The target is an oxidoreductase from Streptomyces, or possibly one domain of it. Its site centres on the end of a helix and the following loop, flanked by strand residues and a loop near the C-terminus.

Target sequence: MSYPYELGGEALWDAGYHSGRLYASLARGAAESVGLPTGLTETPHGSCDIDLPTFRAFVQGLYARYSSTSHPVTHGLARGLLVTSLVLLERAGAPLTLKPEHEEALGEEKTAFAHAMGDGEQGRSLG

The starting binder is a 125-residue nanobody: DVQLVESGGGLVQPGGSLRLSCAASGRTFRRLNMGWFRQAPGKAREFVVAITTYNVTRDAVSLEGRFTISRDNAKNTVYLQINSLRPEDTAVYYCASYSPSVNYYDLTPDDILYWGQGTLVTVSS

Computed backbone of the complex, before any changes:
């Protein structure tokens, strides 16, 4: 069973049901903190539609919070959400430009997450 | 390491349609975003459309949705469908590839990793 994240009818992440629903829940929680809507809308069919401009602004907000502190607990709680979101934006063609130190710090995890999220054209996540 | 070869250009009448193809060679095609640029005589090369490895597309707003890009990863091929052709669409059309790390809202010719040789489209009655 899956929970796909879609943009314009294209699946950017064919998530496993539990992983996909967890990401959506974490994003909704973070939206209150960053003061921005997520741009993610659950459909009646158990998928999630992405409104790209809104979602990109939301992820910019996530990154701003990440960038504004070096607190290890805050980074640890935010890192998975941020990295997953960055992969989705890259697949959508609208990646963020990060500070060089953050590109370096997050690069390996972003690559690993992209693989786990089914990188390539038709990858399917089983997690 | 990627070679891009365009085809399908030619002479068409205003109001007509044309389909351009771009055959890619090399094993990295599926990891690259693709697009089309065009260059009219005496003008700079300009962005037309782009498509990501996940089939998300973006076109230049000034083209009013007349240009549609698609890709077939099984055939390593990118297509450009041009509808309602106008004389101002006369240009050399270039297939291009760029890194997924580049935001297509900011895509310029300097961001392109590999260019095709170009195919000429002439719109004339």
């Amino acid at each position: 069973m899956s929970y796909p994240y879609e943009l314009g009818g294209e699946a950017l992440w064919d998530a496993g049901y539990h992983s996909g629903r967890l990401y959506a829940s974490l994003a909704r929680g973070a939206a209150e903190s960053v003061g921005l809507p997520t741009g993610l809308t659950e459909t009646p069919h158990g998928s999630c539609d992405i409104d790209l401009p809104t979602f990109r602004a939301f992820v910019q907000g996530l990154y701003a919070r990440y960038s504004s502190t070096s607190h290890p607990v805050t980074h640890g709680l935010a890192r998975g959400l941020l990295v997953t979101s960055l992969v989705l934006l890259e697949r959508a063609g609208a990646p963020l430009t990060l500070k060089p130190e953050h590109e370096e710090a997050l690069g390996e995890e972003k690559t690993a997450f992209a693989h786990a999220m089914g990188d390539g054209e038709q990858g399917r996540s089983l997690g | 390491d990627v070679q891009l070869v365009e085809s399908g250009g030619g002479l068409v009448q205003p109001g007509g349609s044309l389909r351009l193809s771009c055959a890619a060679s090399g094993r990295t095609f599926r990891r690259l975003n693709m697009g089309w640029f065009r260059q009219a005589p005496g003008k700079a090369r300009e962005f037309v459309v782009a498509i990501t490895t996940y089939n998300v597309t973006r076109d230049a707003v000034s083209l009013e949705g007349r240009f549609t890009i698609s890709r077939d990863n099984a055939k390593n091929t990118v297509y450009l469908q041009i509808n309602s052709l106008r004389p101002e669409d006369t240009a050399v059309y270039y297939c291009a590839s760029y890194s997924p790390s580049v935001n297509y809202y900011d895509l310029t010719p300097d961001d392109i990793l590999y260019w095709g040789q170009g195919t000429l489209v002439t719109v004339s009655s």

Numbering runs sequentially along each chain, not by an antibody scheme. All structures and effects on binding are computed, and none has been checked by experiment.

Initially, the binder's CDR2 uses Thr52 to hydrogen-bond to the backbone of target Arg91, while its Tyr54, Asn55 and Val56 cover target Leu7, Glu10, Leu12, Arg91 and Ala92. CDR3 lies along the target stretch from Glu90 to Pro95. Each variant is made from, and compared with, the best design so far, called the reference.

## Variant 1: Y54H + N103S

Y54H + N103S scores above the starting design and becomes the reference. In CDR2, His54 still rests against target Leu12 and Arg91, but gives up tyrosine's hydrogen bonds to Arg91 and the Gly118 and Gly120 backbone. In CDR3, Ser103 keeps contact with target Pro95 and loses Ala94. The tyrosine's bonds appear dispensable, though the contacts do not explain the gain.

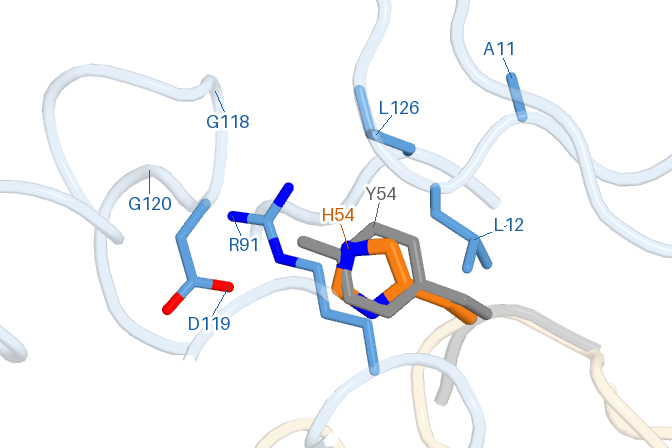
Y54H, old side chain gray and new orange, with target residues including Leu12, Arg91 and Gly118 in blue. The close-ups each come from a single predicted structure, whose polar contacts are dashed; the text follows the consensus of the predictions, so the two can differ.

## Variant 2: S101L + Y105G

With S101L + Y105G, the nanobody is far less likely to bind, by the model. In the reference CDR3, Ser101 grazes target Glu90 and Pro95, and Tyr105 leans on target Ala94. The variant cannot be placed reliably. Glycine removes an aromatic surface and may loosen the loop, while leucine may crowd it.

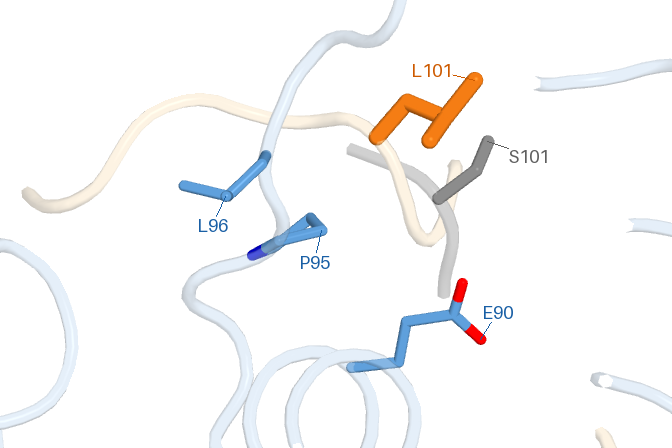
S101L beside target Glu90, Pro95 and Leu96.

## Variant 3: Y104I

Y104I is predicted to be advantageous and is carried forward. Like the tyrosine, Ile104 in CDR3 sits against target Gly93 and shares a backbone-to-backbone hydrogen bond with it. A bond to the target Ala92 backbone disappears, as does contact between binder Ser103 and target Pro95. Beta-branched isoleucine may favor the extended backbone that pairs with Gly93.

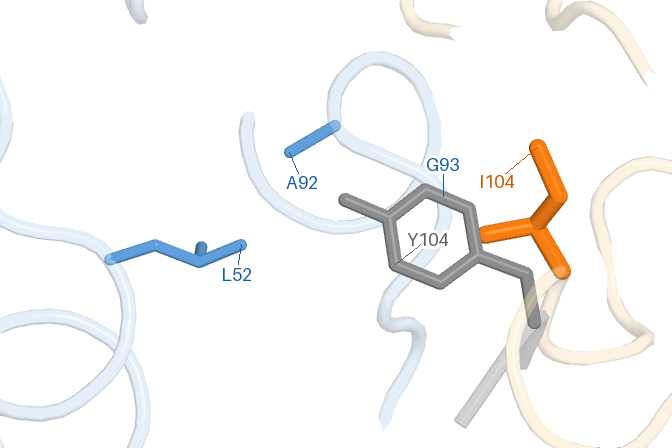
Y104I with target Leu52, Ala92 and Gly93.

## Variant 4: R30D + H54G

R30D + H54G is inferior by the score and is dropped. In CDR1, Arg30 forms a salt bridge with target Glu121, whereas Asp30 brings a like charge near target Asp119. Gly54 loses most of histidine's contact with target Leu12 and Arg91. The binder shifts, and its Asn55 leaves target Glu10. Both repulsion and lost packing could contribute.

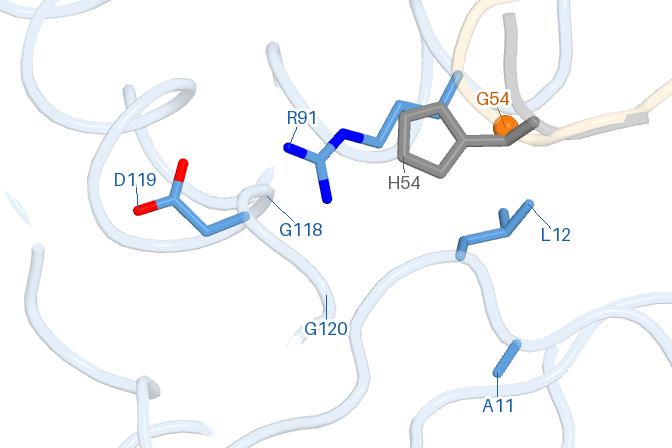
H54G near target Leu12, Arg91 and Asp119.

## Variant 5: M34Y + Y98F

M34Y + Y98F is superior by the score, and both substitutions join the reference. Neither position 34 in CDR1 nor 98 in CDR3 touches the target consistently, before or after. However, binder Tyr105 gains a hydrogen bond to the backbone of target Ala92 and contact with Gly93. This suggests an indirect effect, with changes inside the nanobody adjusting how CDR3 is presented.

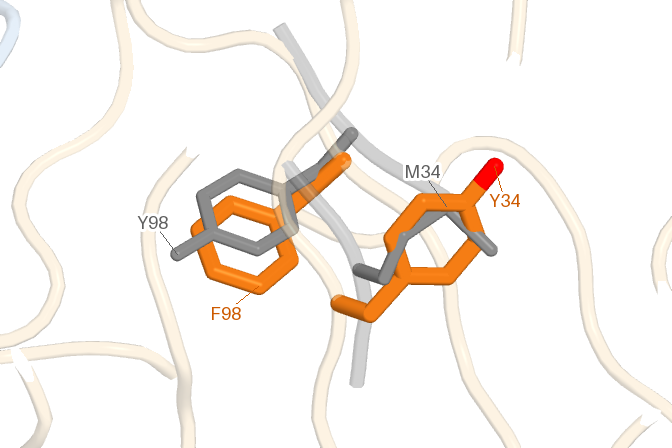
M34Y and Y98F, with no target residue near enough to draw.

## Variant 6: T52R

T52R is predicted to be severely damaging, so threonine stays. Binder Thr52 hydrogen-bonds to the backbone of target Arg91, and with arginine no dependable complex emerges. Reaching a backbone with a short side chain requires a close approach, which probably leaves little room for a long, charged one.

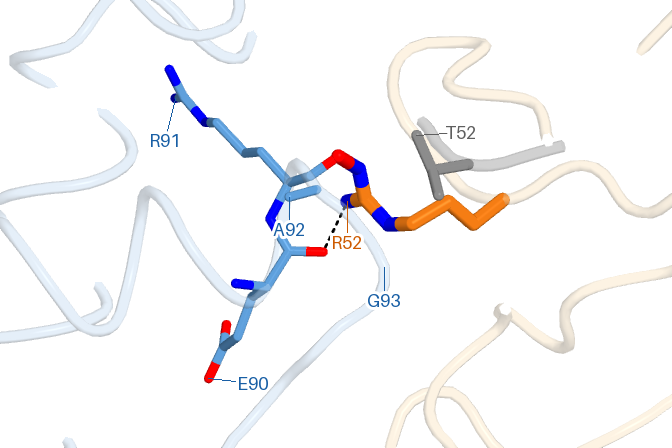
T52R facing target Glu90, Arg91, Ala92 and Gly93.

## Variant 7: H54Y + R58H

H54Y + R58H scores below the reference and is set aside. The restored Tyr54 keeps the packing against target Leu12 and Arg91 and adds a hydrogen bond to Arg91, but binder Ser103 loses its bond to the target Gly93 backbone. Position 58 in CDR2 has no lasting target contact with either side chain. A local gain can thus accompany a loss in another loop.

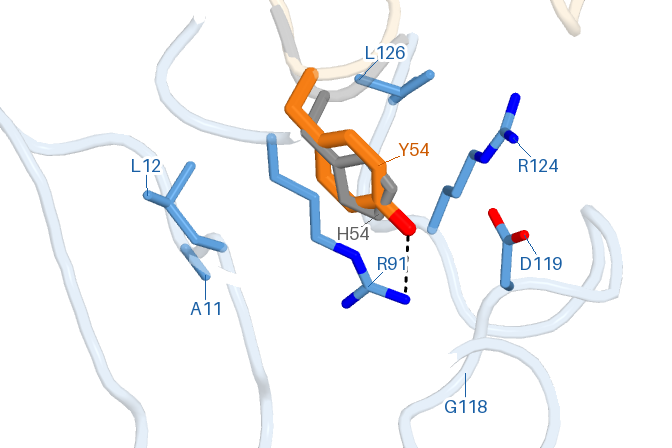
H54Y among target Leu12, Arg91, Asp119 and Arg124.

## Variant 8: T52D + H54T

T52D + H54T makes binding much less likely, by the model, and is discarded. The reference uses these CDR2 positions to bond to the backbone of target Arg91 and cover Leu12 and Arg91; the variant's placement is uncertain. Charged aspartate cannot donate a hydrogen bond as a hydroxyl can, and threonine may be too short to replace the histidine ring.

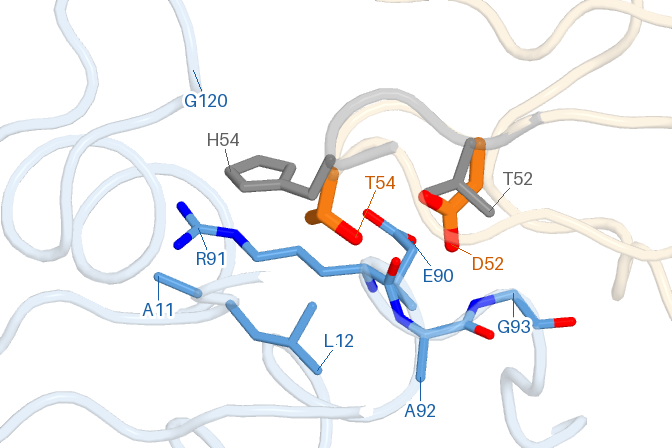
T52D and H54T overlaid on the reference pose, near target Leu12, Glu90 and Arg91.

## Variant 9: T52H + P100W

T52H + P100W scores far below the reference, which stands. Binder Thr52 bonds to the target Arg91 backbone, and Pro100 in CDR3 rests on target Glu90. With rings this large at both positions, no convincing arrangement is found. Crowding is a plausible cause, as is losing proline's restraint on the loop.

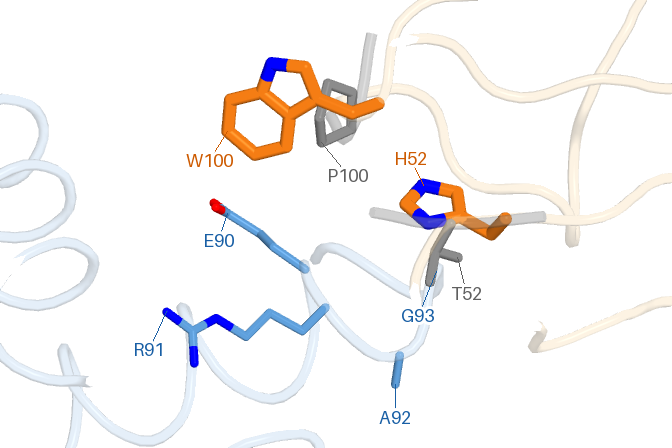
T52H and P100W alongside target Glu90 through Gly93.

## Variant 10: S101T

S101T is predicted to be tolerated, scoring about level with the reference, which keeps serine. Either side chain only brushes target Glu90 and Pro95. Threonine preserves the hydroxyl, and its extra methyl group apparently finds little to do at this edge of the interface.

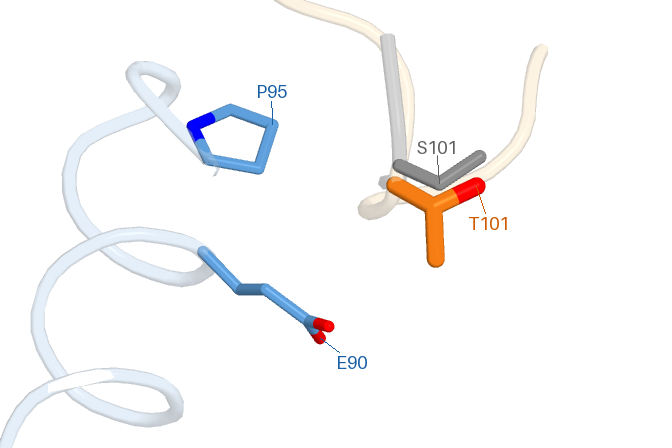
S101T next to target Glu90 and Pro95.

## Variant 11: P100F + S103R

P100F + S103R is greatly inferior by the score and is not kept. It replaces the proline lying against target Glu90 and the serine bonded to the target Gly93 backbone, and no new contacts can be assigned with confidence. Two much larger side chains may prevent CDR3 from settling against the target.

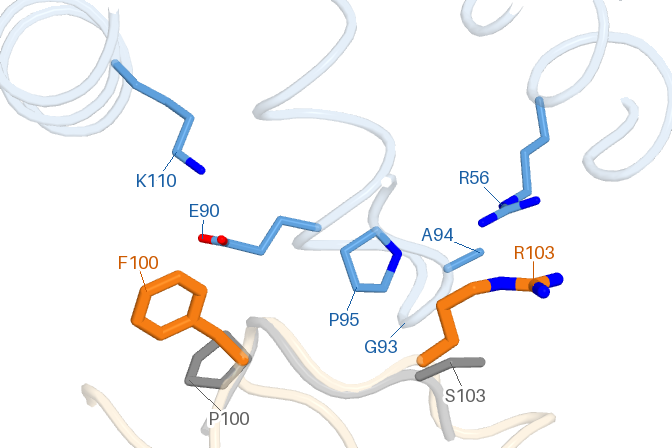
P100F and S103R overlaid on the reference pose, near target Glu90, Gly93 and Pro95.

## Variant 12: S103G + I104P

S103G + I104P is predicted to be highly damaging, leaving the reference unchanged. Both original residues hydrogen-bond to the backbone of target Gly93, and the variant has no well-defined binding position. Glycine lacks serine's hydroxyl, while proline lacks a backbone NH and restricts the chain's shape. Either could disrupt the pairing.

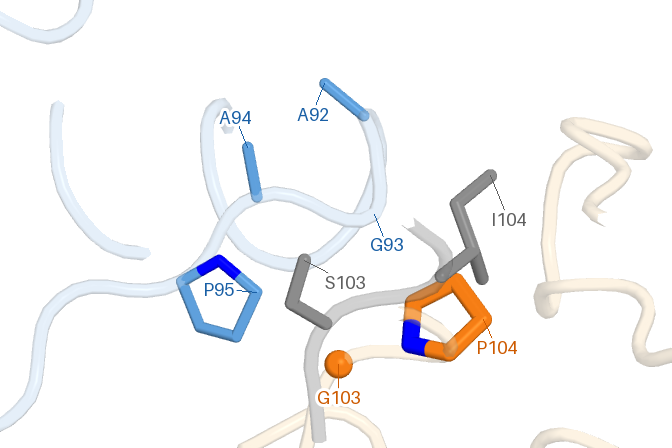
S103G and I104P along target Ala92 through Pro95.

## Variant 13: H54Y + F98Y

The double reversion H54Y + F98Y scores far below the reference and is rejected. Tyr54 retains contact with target Leu12 and Arg91 and adds hydrogen bonds to Arg91 and the Gly120 backbone. Binder residue 98 still makes no steady contact. Meanwhile, binder Thr52 and Tyr105 lose their bonds to the target backbone, and Tyr105 leaves target Gly93. These losses appear to outweigh the additions.

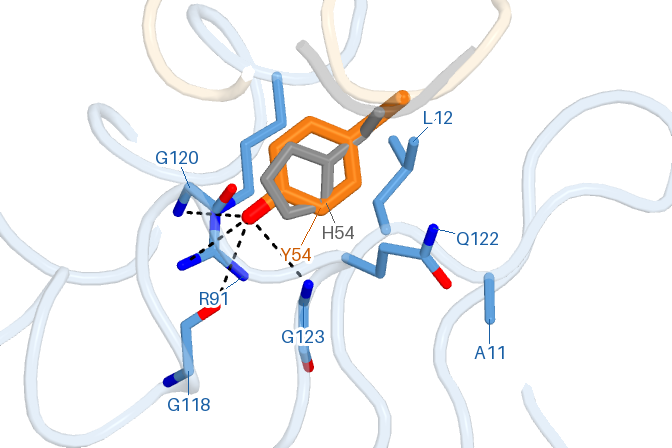
H54Y with target Leu12, Arg91 and Gly120.

## Variant 14: T52Q + N55Y

By the model, T52Q + N55Y is far less likely to bind, and neither substitution is retained. In the reference, Thr52 bonds to the target Arg91 backbone and Asn55 touches target Glu10. The variant yields no trustworthy pose. Glutamine can donate a hydrogen bond but may be too long here, and tyrosine adds further bulk to CDR2.

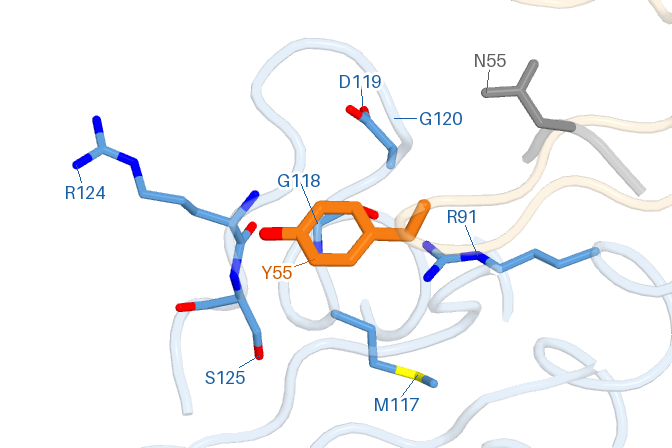
N55Y overlaid on the reference pose, near target Arg91, Gly118 and Asp119.

## Variant 15: T52E

T52E alone is much inferior by the score, so Thr52 remains. Glutamate removes the hydroxyl that bonds to the target Arg91 backbone, and the binder's placement becomes unreliable. Since arginine also fares badly here, size and hydrogen-bond geometry probably matter more than the sign of the charge.

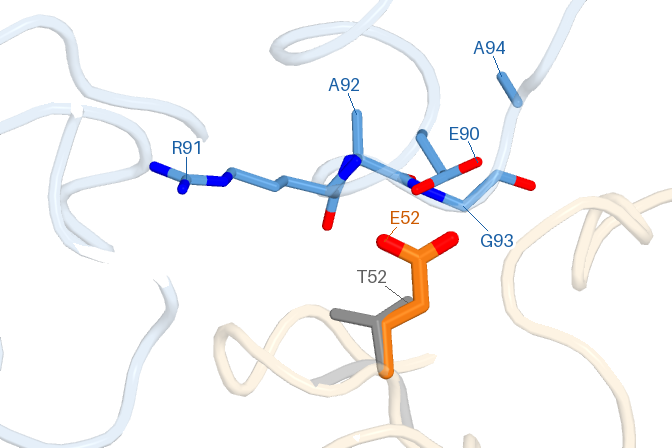
T52E overlaid on the reference pose, beside target Glu90 through Ala94.

## Variant 16: H54Y + I104L

H54Y + I104L is predicted to be strongly damaging and is not adopted. Tyr54 keeps histidine's packing and adds bonds to target Arg91 and the Gly118 and Gly120 backbone. Leu104 preserves isoleucine's contacts with target Gly93. Yet binder Thr52, Ser103 and Tyr105 all lose their bonds to the target backbone. Every return to Tyr54 coincides with losses along this stretch, suggesting that it unseats the binder, although it is never tested alone.

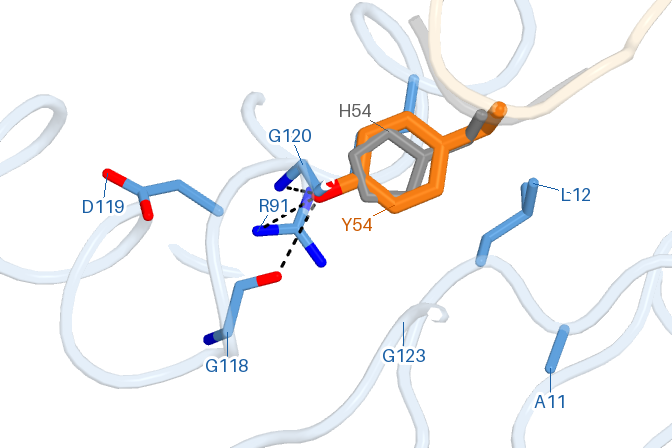
H54Y beside target Leu12, Arg91, Gly118 and Gly120.

## The resulting design and its lessons

Variant 5 is the best overall. It carries M34Y + Y54H + Y98F + N103S + Y104I, scores far above the start, and has a confidently predicted interface.

Final sequence: DVQLVESGGGLVQPGGSLRLSCAASGRTFRRLNYGWFRQAPGKAREFVVAITTHNVTRDAVSLEGRFTISRDNAKNTVYLQINSLRPEDTAVYYCASFSPSVSIYDLTPDDILYWGQGTLVTVSS

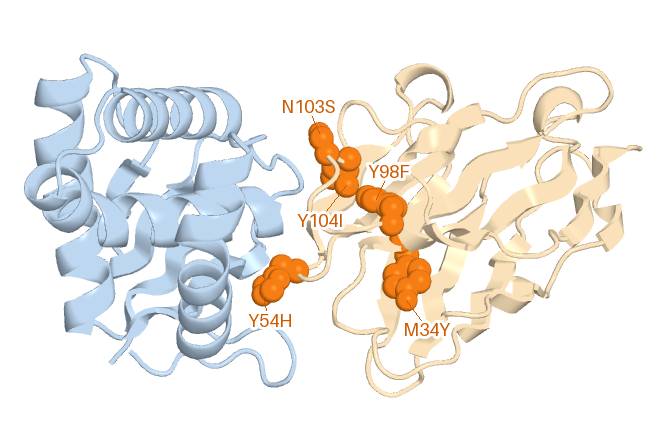
The final complex, target pale blue and binder pale orange, with side chains changed from the start as orange spheres.

The predictions favor a binder that hydrogen-bonds to the target backbone from Arg91 to Gly93. It does so through small hydroxyl side chains at 52 and 103, the backbone of Ile104, and Tyr105, which also covers target Leu52, Gly93 and Ala94. Compact binder residues pack around this centre: His54 against target Leu12 and Arg91, Asn55 against Glu10, Val56 against Leu7 and Ala92, and Pro100 against Glu90. Binder Tyr34 and Phe98, introduced together, seem to help indirectly.

The predictions most clearly disfavor long, charged replacements for binder Thr52. Paired substitutions also argue, less directly, against bulk at 100 and 103, proline at 104, glycine at 105, tyrosine or glycine at 54, and an acidic residue at 30. Preserving the central backbone bonds appears more valuable than adding bonds at the rim.